# Designing a minibinder for ribosomal protein uL18

Our target is large ribosomal subunit protein uL18.

Here is its sequence: MISKPDKNKKRQRRHARVRSKISGTAECPRLNVYRSNKNIYAQVIDDVAGVTLVSASTLDSEISGGSKTELASQVGALVAKRAVEKKIENVVFDRGGYIYHGRVQALAEAARENGLKF

And here is our starting minibinder: DDYFEREFSKLLDKIVERLKKKKSGLSKAIYEYAMEIGRFFASMTLTEKEAQYTPANIAYTVLKSNGYKFDEFEFLKKIMEGLEEKKKELEQ

Every structure and binding effect we discuss is computed, and none is measured.

## Round 1: Tyr53Phe, Asn57Asp, Val62Tyr

Putting Tyr53Phe, Asn57Asp and Val62Tyr into the starting binder, our first parent sequence, produces far looser predicted binding. In the parent, Tyr53 hydrogen-bonds to the target's Ser20, Asn57 rests against its Ile45, and Val62 sits against its Tyr34 and Tyr41. The variant cannot be placed reliably on the target. The missing hydroxyl, added charge or extra bulk could each be responsible.

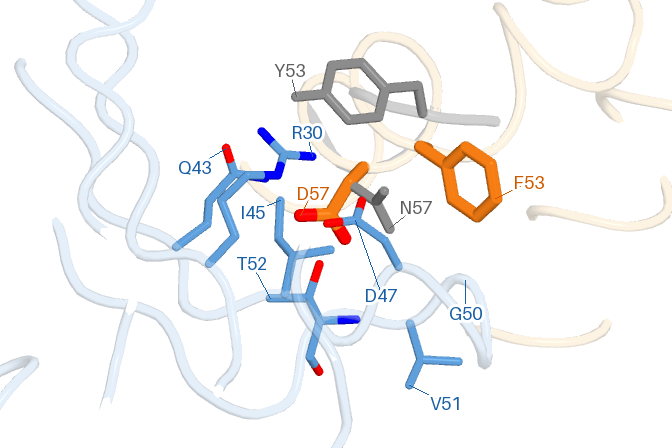
Tyr53Phe and Asn57Asp are overlaid on the parent complex, with old side chains gray, new ones orange, and target residues, including Arg30, Gln43 and Ile45, blue. Only one of the repeated predictions is pictured each time, with dashes for its possible hydrogen bonds; some don't hold up in repeat predictions, and the text doesn't count them.

## Round 2: Phe4Trp, Leu46Val, Lys86Gln

For the Phe4Trp, Leu46Val and Lys86Gln variant, predicted affinity declines sharply. Binder Phe4 only grazes target Arg13, and the other two residues have no lasting contact. Yet the variant finds no dependable binding position, which those contacts don't explain.

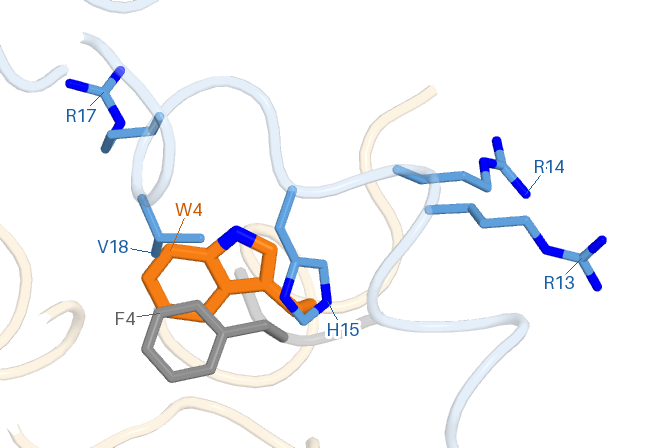
Phe4Trp is shown with target Arg13, His15 and Arg17.

## Round 3: Asp2Lys, Glu72Asp

With the parent sequence as our baseline, Asp2Lys and Glu72Asp greatly lower predicted affinity. Binder Asp2 just brushes target His15 and Ala16, while binder Glu72 lies against target Val51 and hydrogen-bonds to the backbone of neighboring Thr52. The shorter aspartate might not reach, but the variant's placement is uncertain, and the charge reversal could matter too.

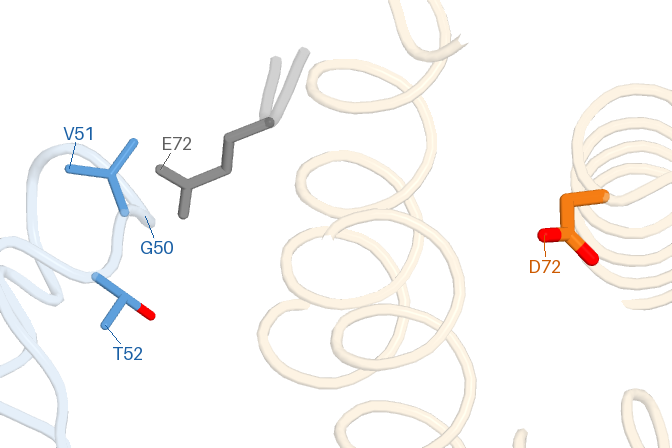
Glu72Asp is overlaid on the parent complex beside target Gly50, Val51 and Thr52.

## Round 4: Ser43Tyr, Asn66His, Glu74Lys

What Ser43Tyr, Asn66His and Glu74Lys do, basically, is boost predicted binding. Binder Asn66 only skims target Tyr41 and Leu59, whereas histidine settles against Leu59, perhaps because its ring offers a broader surface. Binder positions 43 and 74 make no persistent contact before or after. Still, we can't assign the credit, and all three mutations enter the parent sequence.

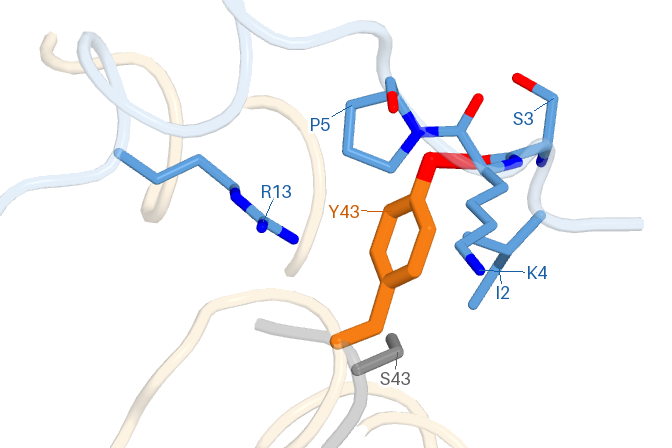
Ser43Tyr is shown with target Ile2, Pro5 and Arg13.

## Round 5: Phe4Trp, Leu11Met, Glu72Leu

Compared with this new parent, Phe4Trp, Leu11Met and Glu72Leu produce looser predicted binding. Binder Trp4 gains contact with target His15, while position 11 stays out of the interface. Binder Leu72 still meets target Val51 but loses the hydrogen bond to target Thr52. That loss may outweigh the gains, even though binder Asn57 now bonds to Thr52.

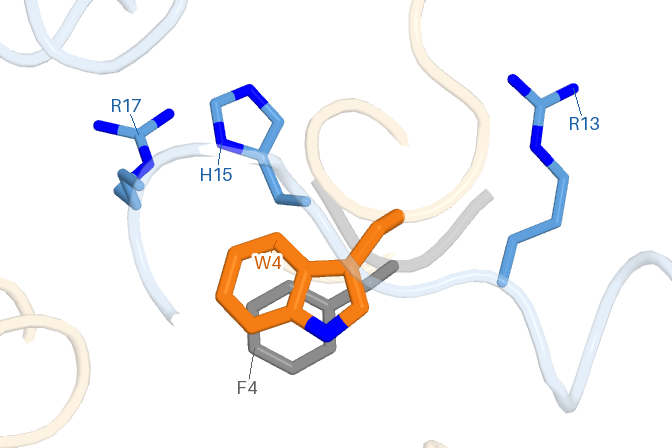
Phe4Trp appears with target Arg13, His15 and Arg17.

## Round 6: His66Glu

For the His66Glu variant, computed affinity declines steeply. Both side chains touch target Leu59, so the difference probably lies in their chemistry: a charged carboxylate is a poor partner for a hydrophobic leucine.

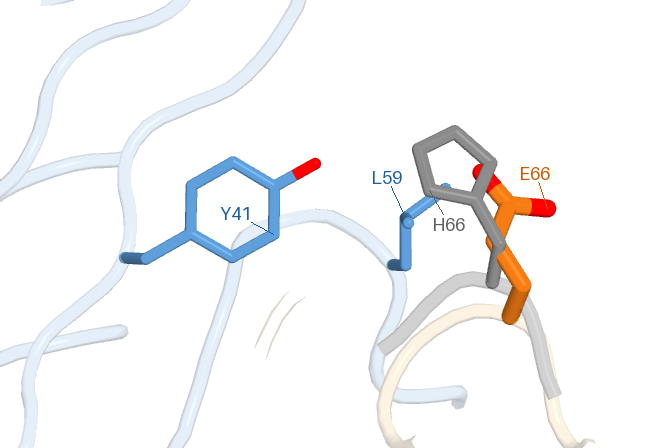
His66Glu is shown with target Tyr41 and Leu59.

## Round 7: Ser9Glu, Tyr53Lys

Against the parent sequence, Ser9Glu and Tyr53Lys raise predicted affinity. Where binder Ser9 hardly reaches the target, glutamate meets the target's Ser36 and hydrogen-bonds to the side chain and backbone of its Asn37.

Binder Lys53 keeps the hydrogen bonds to target Ile22 and Arg30, adds one to the backbone of target Ser20, and contacts target Asp47, whose negative charge plausibly suits lysine. Elsewhere, binder Phe4 picks up target His15, and binder Tyr43 and Met44 pick up target Arg11. We carry both mutations forward.

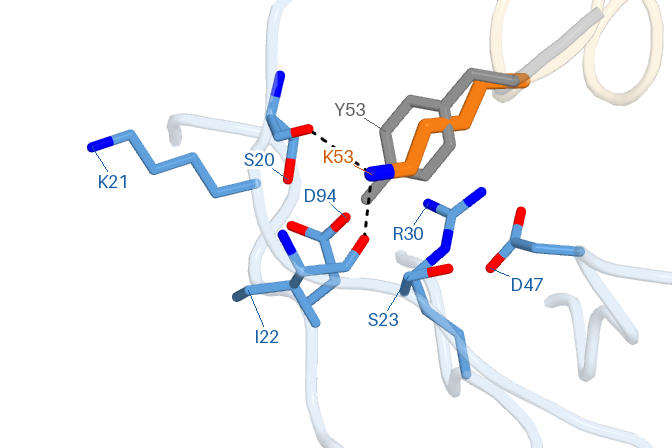
Tyr53Lys is shown with target Ser20, Ile22, Arg30 and Asp47.

## Round 8: Tyr43Ile, Lys53Trp, Thr54Tyr

What Tyr43Ile, Lys53Trp and Thr54Tyr do is greatly reduce predicted binding. The isoleucine loses target Arg11, the tryptophan loses target Ser20 and Asp47, and the tyrosine gives up threonine's hydrogen bond to target Arg30. The whole binder shifts, perhaps because two large neighboring rings are hard to accommodate.

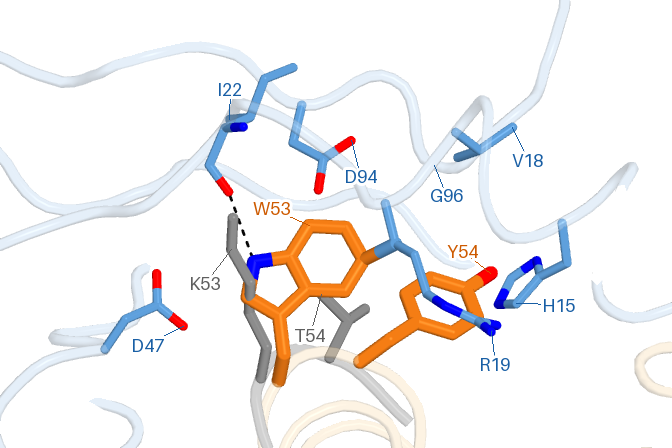
Lys53Trp and Thr54Tyr appear with target Ile22, Asp47 and Gly96.

## Round 9: Met44Leu, Ser65Ile

Met44Leu and Ser65Ile, compared with the parent, produce much looser modelled binding. Binder position 44 trades target Arg11 for a backbone hydrogen bond to target His15. Binder Ile65 keeps the target's Leu59 but loses its Tyr41 and, lacking a hydroxyl, the hydrogen bond to its Ser57. The binder moves, and its Lys53 lets go of target Arg30. Position 65 may need something small and polar, though we haven't isolated it.

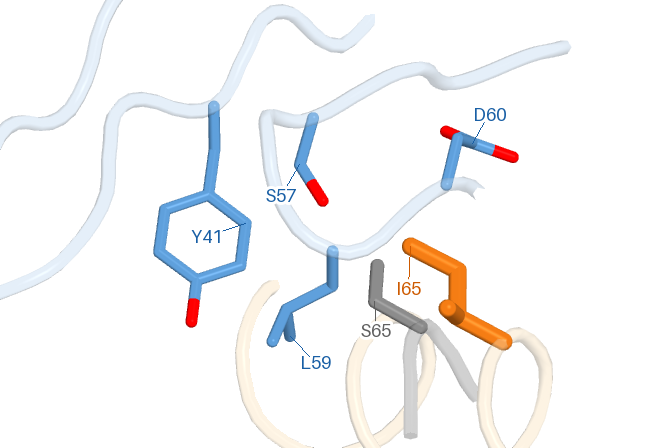
Ser65Ile is shown with target Tyr41, Ser57 and Leu59.

## Round 10: Glu9Ser

For the Glu9Ser variant, predicted affinity holds about steady. Restoring serine removes the hydrogen bonds to target Asn37, and the contacts with target Arg11 go too, while binder Glu5 settles against target Arg17. This suggests that Tyr53Lys supplies most of the gain in round 7. The parent keeps Glu9.

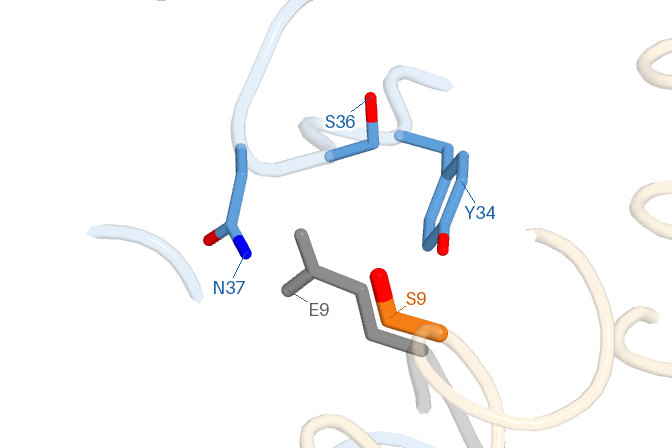
Glu9Ser is shown with target Tyr34, Ser36 and Asn37.

## Round 11: Phe4Tyr, Glu9Lys

With the parent as baseline, Phe4Tyr and Glu9Lys lower computed affinity by a wide margin. The tyrosine loses phenylalanine's contacts with target His15 and Val18, and the lysine leaves target Ser36 and Asn37 for Tyr34. A positive charge may be unwelcome against such a basic target, but the added hydroxyl could also be to blame.

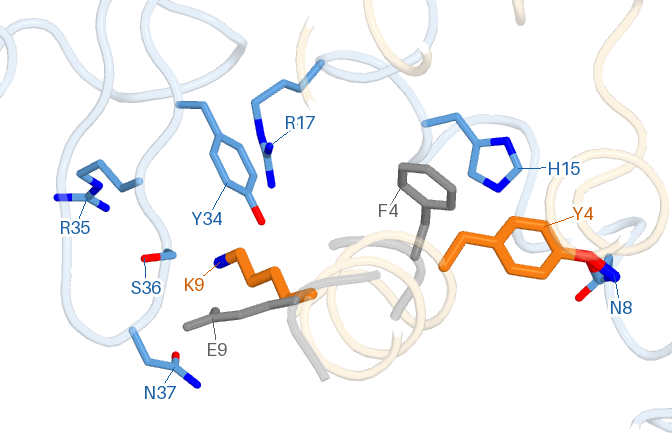
Phe4Tyr and Glu9Lys appear with target His15, Tyr34, Ser36 and Asn37.

## Round 12: Glu5Ser

What Glu5Ser does, basically, is cut predicted binding severely. Binder Glu5 forms a salt bridge with target Arg17, which a short, neutral serine cannot make, and the variant has no convincing placement. Since this is a single mutation, we can reasonably infer that the bridge helps anchor the binder's first helix.

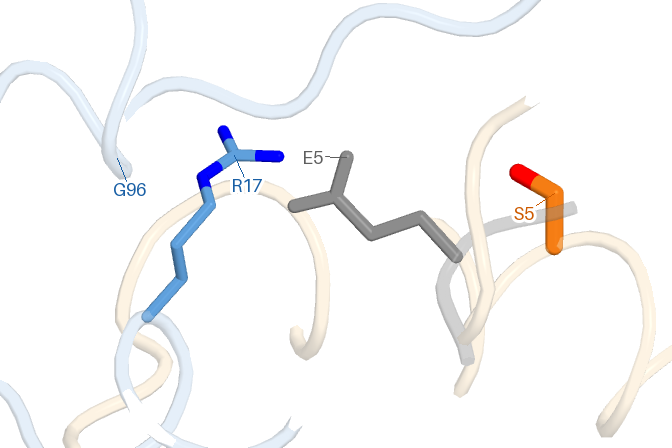
Glu5Ser is overlaid on the parent complex with target Arg17 and Gly96.

## Round 13: Thr45Gly

Thr45Gly, compared with the parent sequence, produces tighter predicted binding. This binder loop residue goes from grazing target Gln12 to grazing target Arg13, while binder Tyr43 and Met44 release target Arg11. The contacts don't explain the gain, though glycine may let the loop bend more comfortably. Gly45 joins the parent.

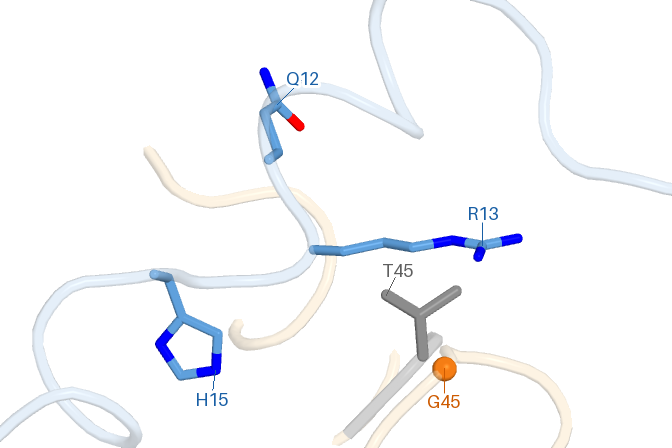
Thr45Gly is shown with target Gln12, Arg13 and His15.

## Round 14: Tyr3His

For the Tyr3His variant, modelled affinity stays about level. Binder Tyr3 leans on target Lys9 and uses its backbone to hydrogen-bond with target Gln12. Histidine holds neither contact, so they seem to contribute little. We keep Tyr3.

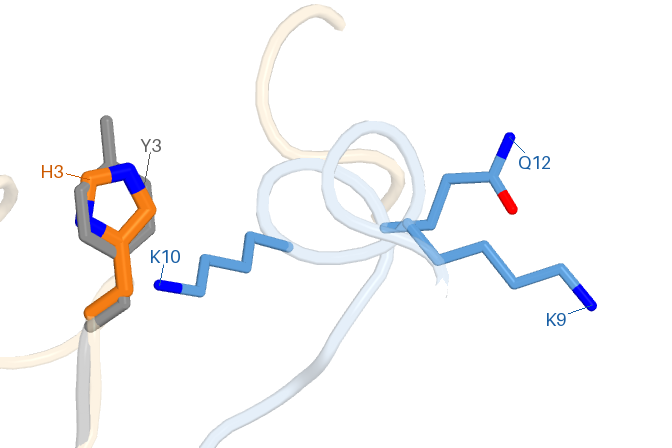
Tyr3His is shown with target Lys9, Lys10 and Gln12.

## Round 15: Gly45Glu, Thr61Asn

Relative to the parent, Gly45Glu and Thr61Asn lower predicted affinity. The glutamate gains contacts, including a salt bridge with target Arg11. The asparagine, however, loses threonine's contact with target Tyr41 and hydrogen-bonds to the backbone of target Ala42 instead of to Gln43. Binder Phe73 also leaves target Val51. Either mutation could be responsible, and notice that a new salt bridge doesn't guarantee a better design.

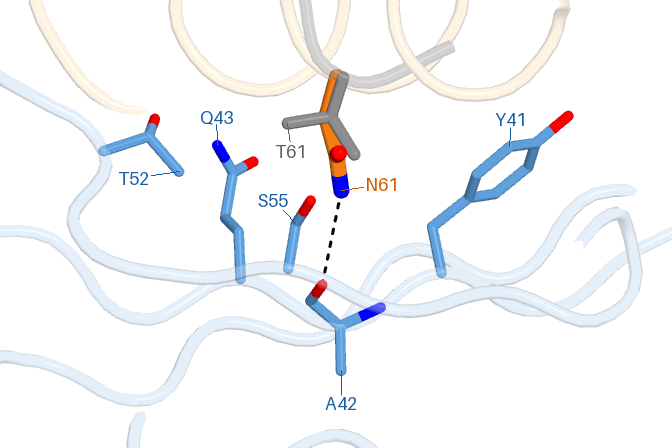
Thr61Asn is shown with target Tyr41, Ala42 and Gln43.

## Round 16: Glu9Gln

What Glu9Gln does is reduce predicted binding. Glutamine still touches target Ser36 and bonds to the target backbone at Arg35 and Asn37, but loses the bond to Asn37's side chain. It's tempting to blame that, or the missing charge. But serine lacks both and is tolerated in round 10, albeit in an earlier parent, so the cause remains open.

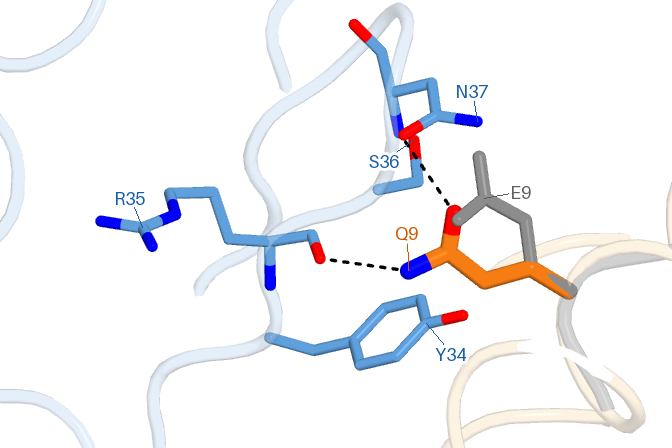
Glu9Gln is shown with target Arg35, Ser36 and Asn37.

## Ser9Glu, Ser43Tyr, Thr45Gly, Tyr53Lys, Asn66His and Glu74Lys together

Our best design carries the mutations from rounds 4, 7 and 13. It is predicted to bind far better than the start, and its interface is modelled with confidence.

Here is its sequence: DDYFEREFEKLLDKIVERLKKKKSGLSKAIYEYAMEIGRFFAYMGLTEKEAQKTPANIAYTVLKSHGYKFDEFKFLKKIMEGLEEKKKELEQ

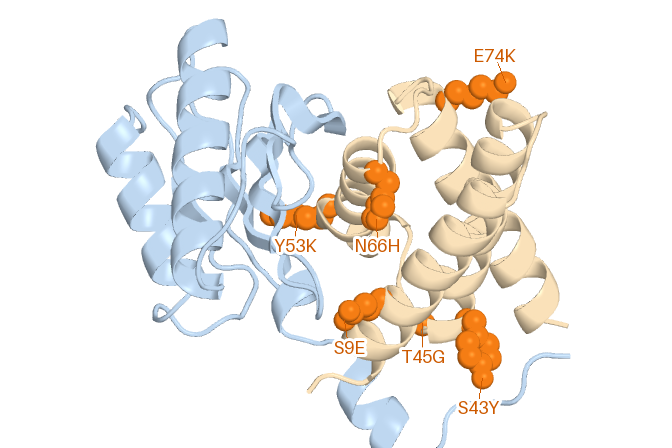
The final complex shows the target in pale blue, the binder in pale orange, and side chains that differ from the start as orange spheres.

So what does uL18 want from a binder? The predictions favor laying the binder's third helix across the target's strands. Along that helix, they favor lysine at 53, near the target's Asp47 and backbone at Ile22, and histidine at 66, against target Leu59. Between them, the small hydroxyl residues Thr54, Thr61 and Ser65 hydrogen-bond to target Arg30, Gln43 and Ser57 respectively, though we only test those in combinations. The binder's hydrophobic Ile58 and Val62 cover target Tyr34, with Val62 also reaching Tyr41.

Around this core, the predictions favor an acidic residue at binder position 5, facing target Arg17, and glycine at loop position 45. The model also pairs binder Glu50 with target Arg14, and sets binder Glu72 and Phe73 against target Val51. At binder position 9, glutamate and serine fare similarly, while glutamine fares worse than glutamate.

Finally, the predictions argue against removing the acid at binder position 5 or putting one at 66. More tentatively, they argue against bulky replacements at 54, 62 and 65, and against giving up Glu72's hydrogen bond to the target backbone.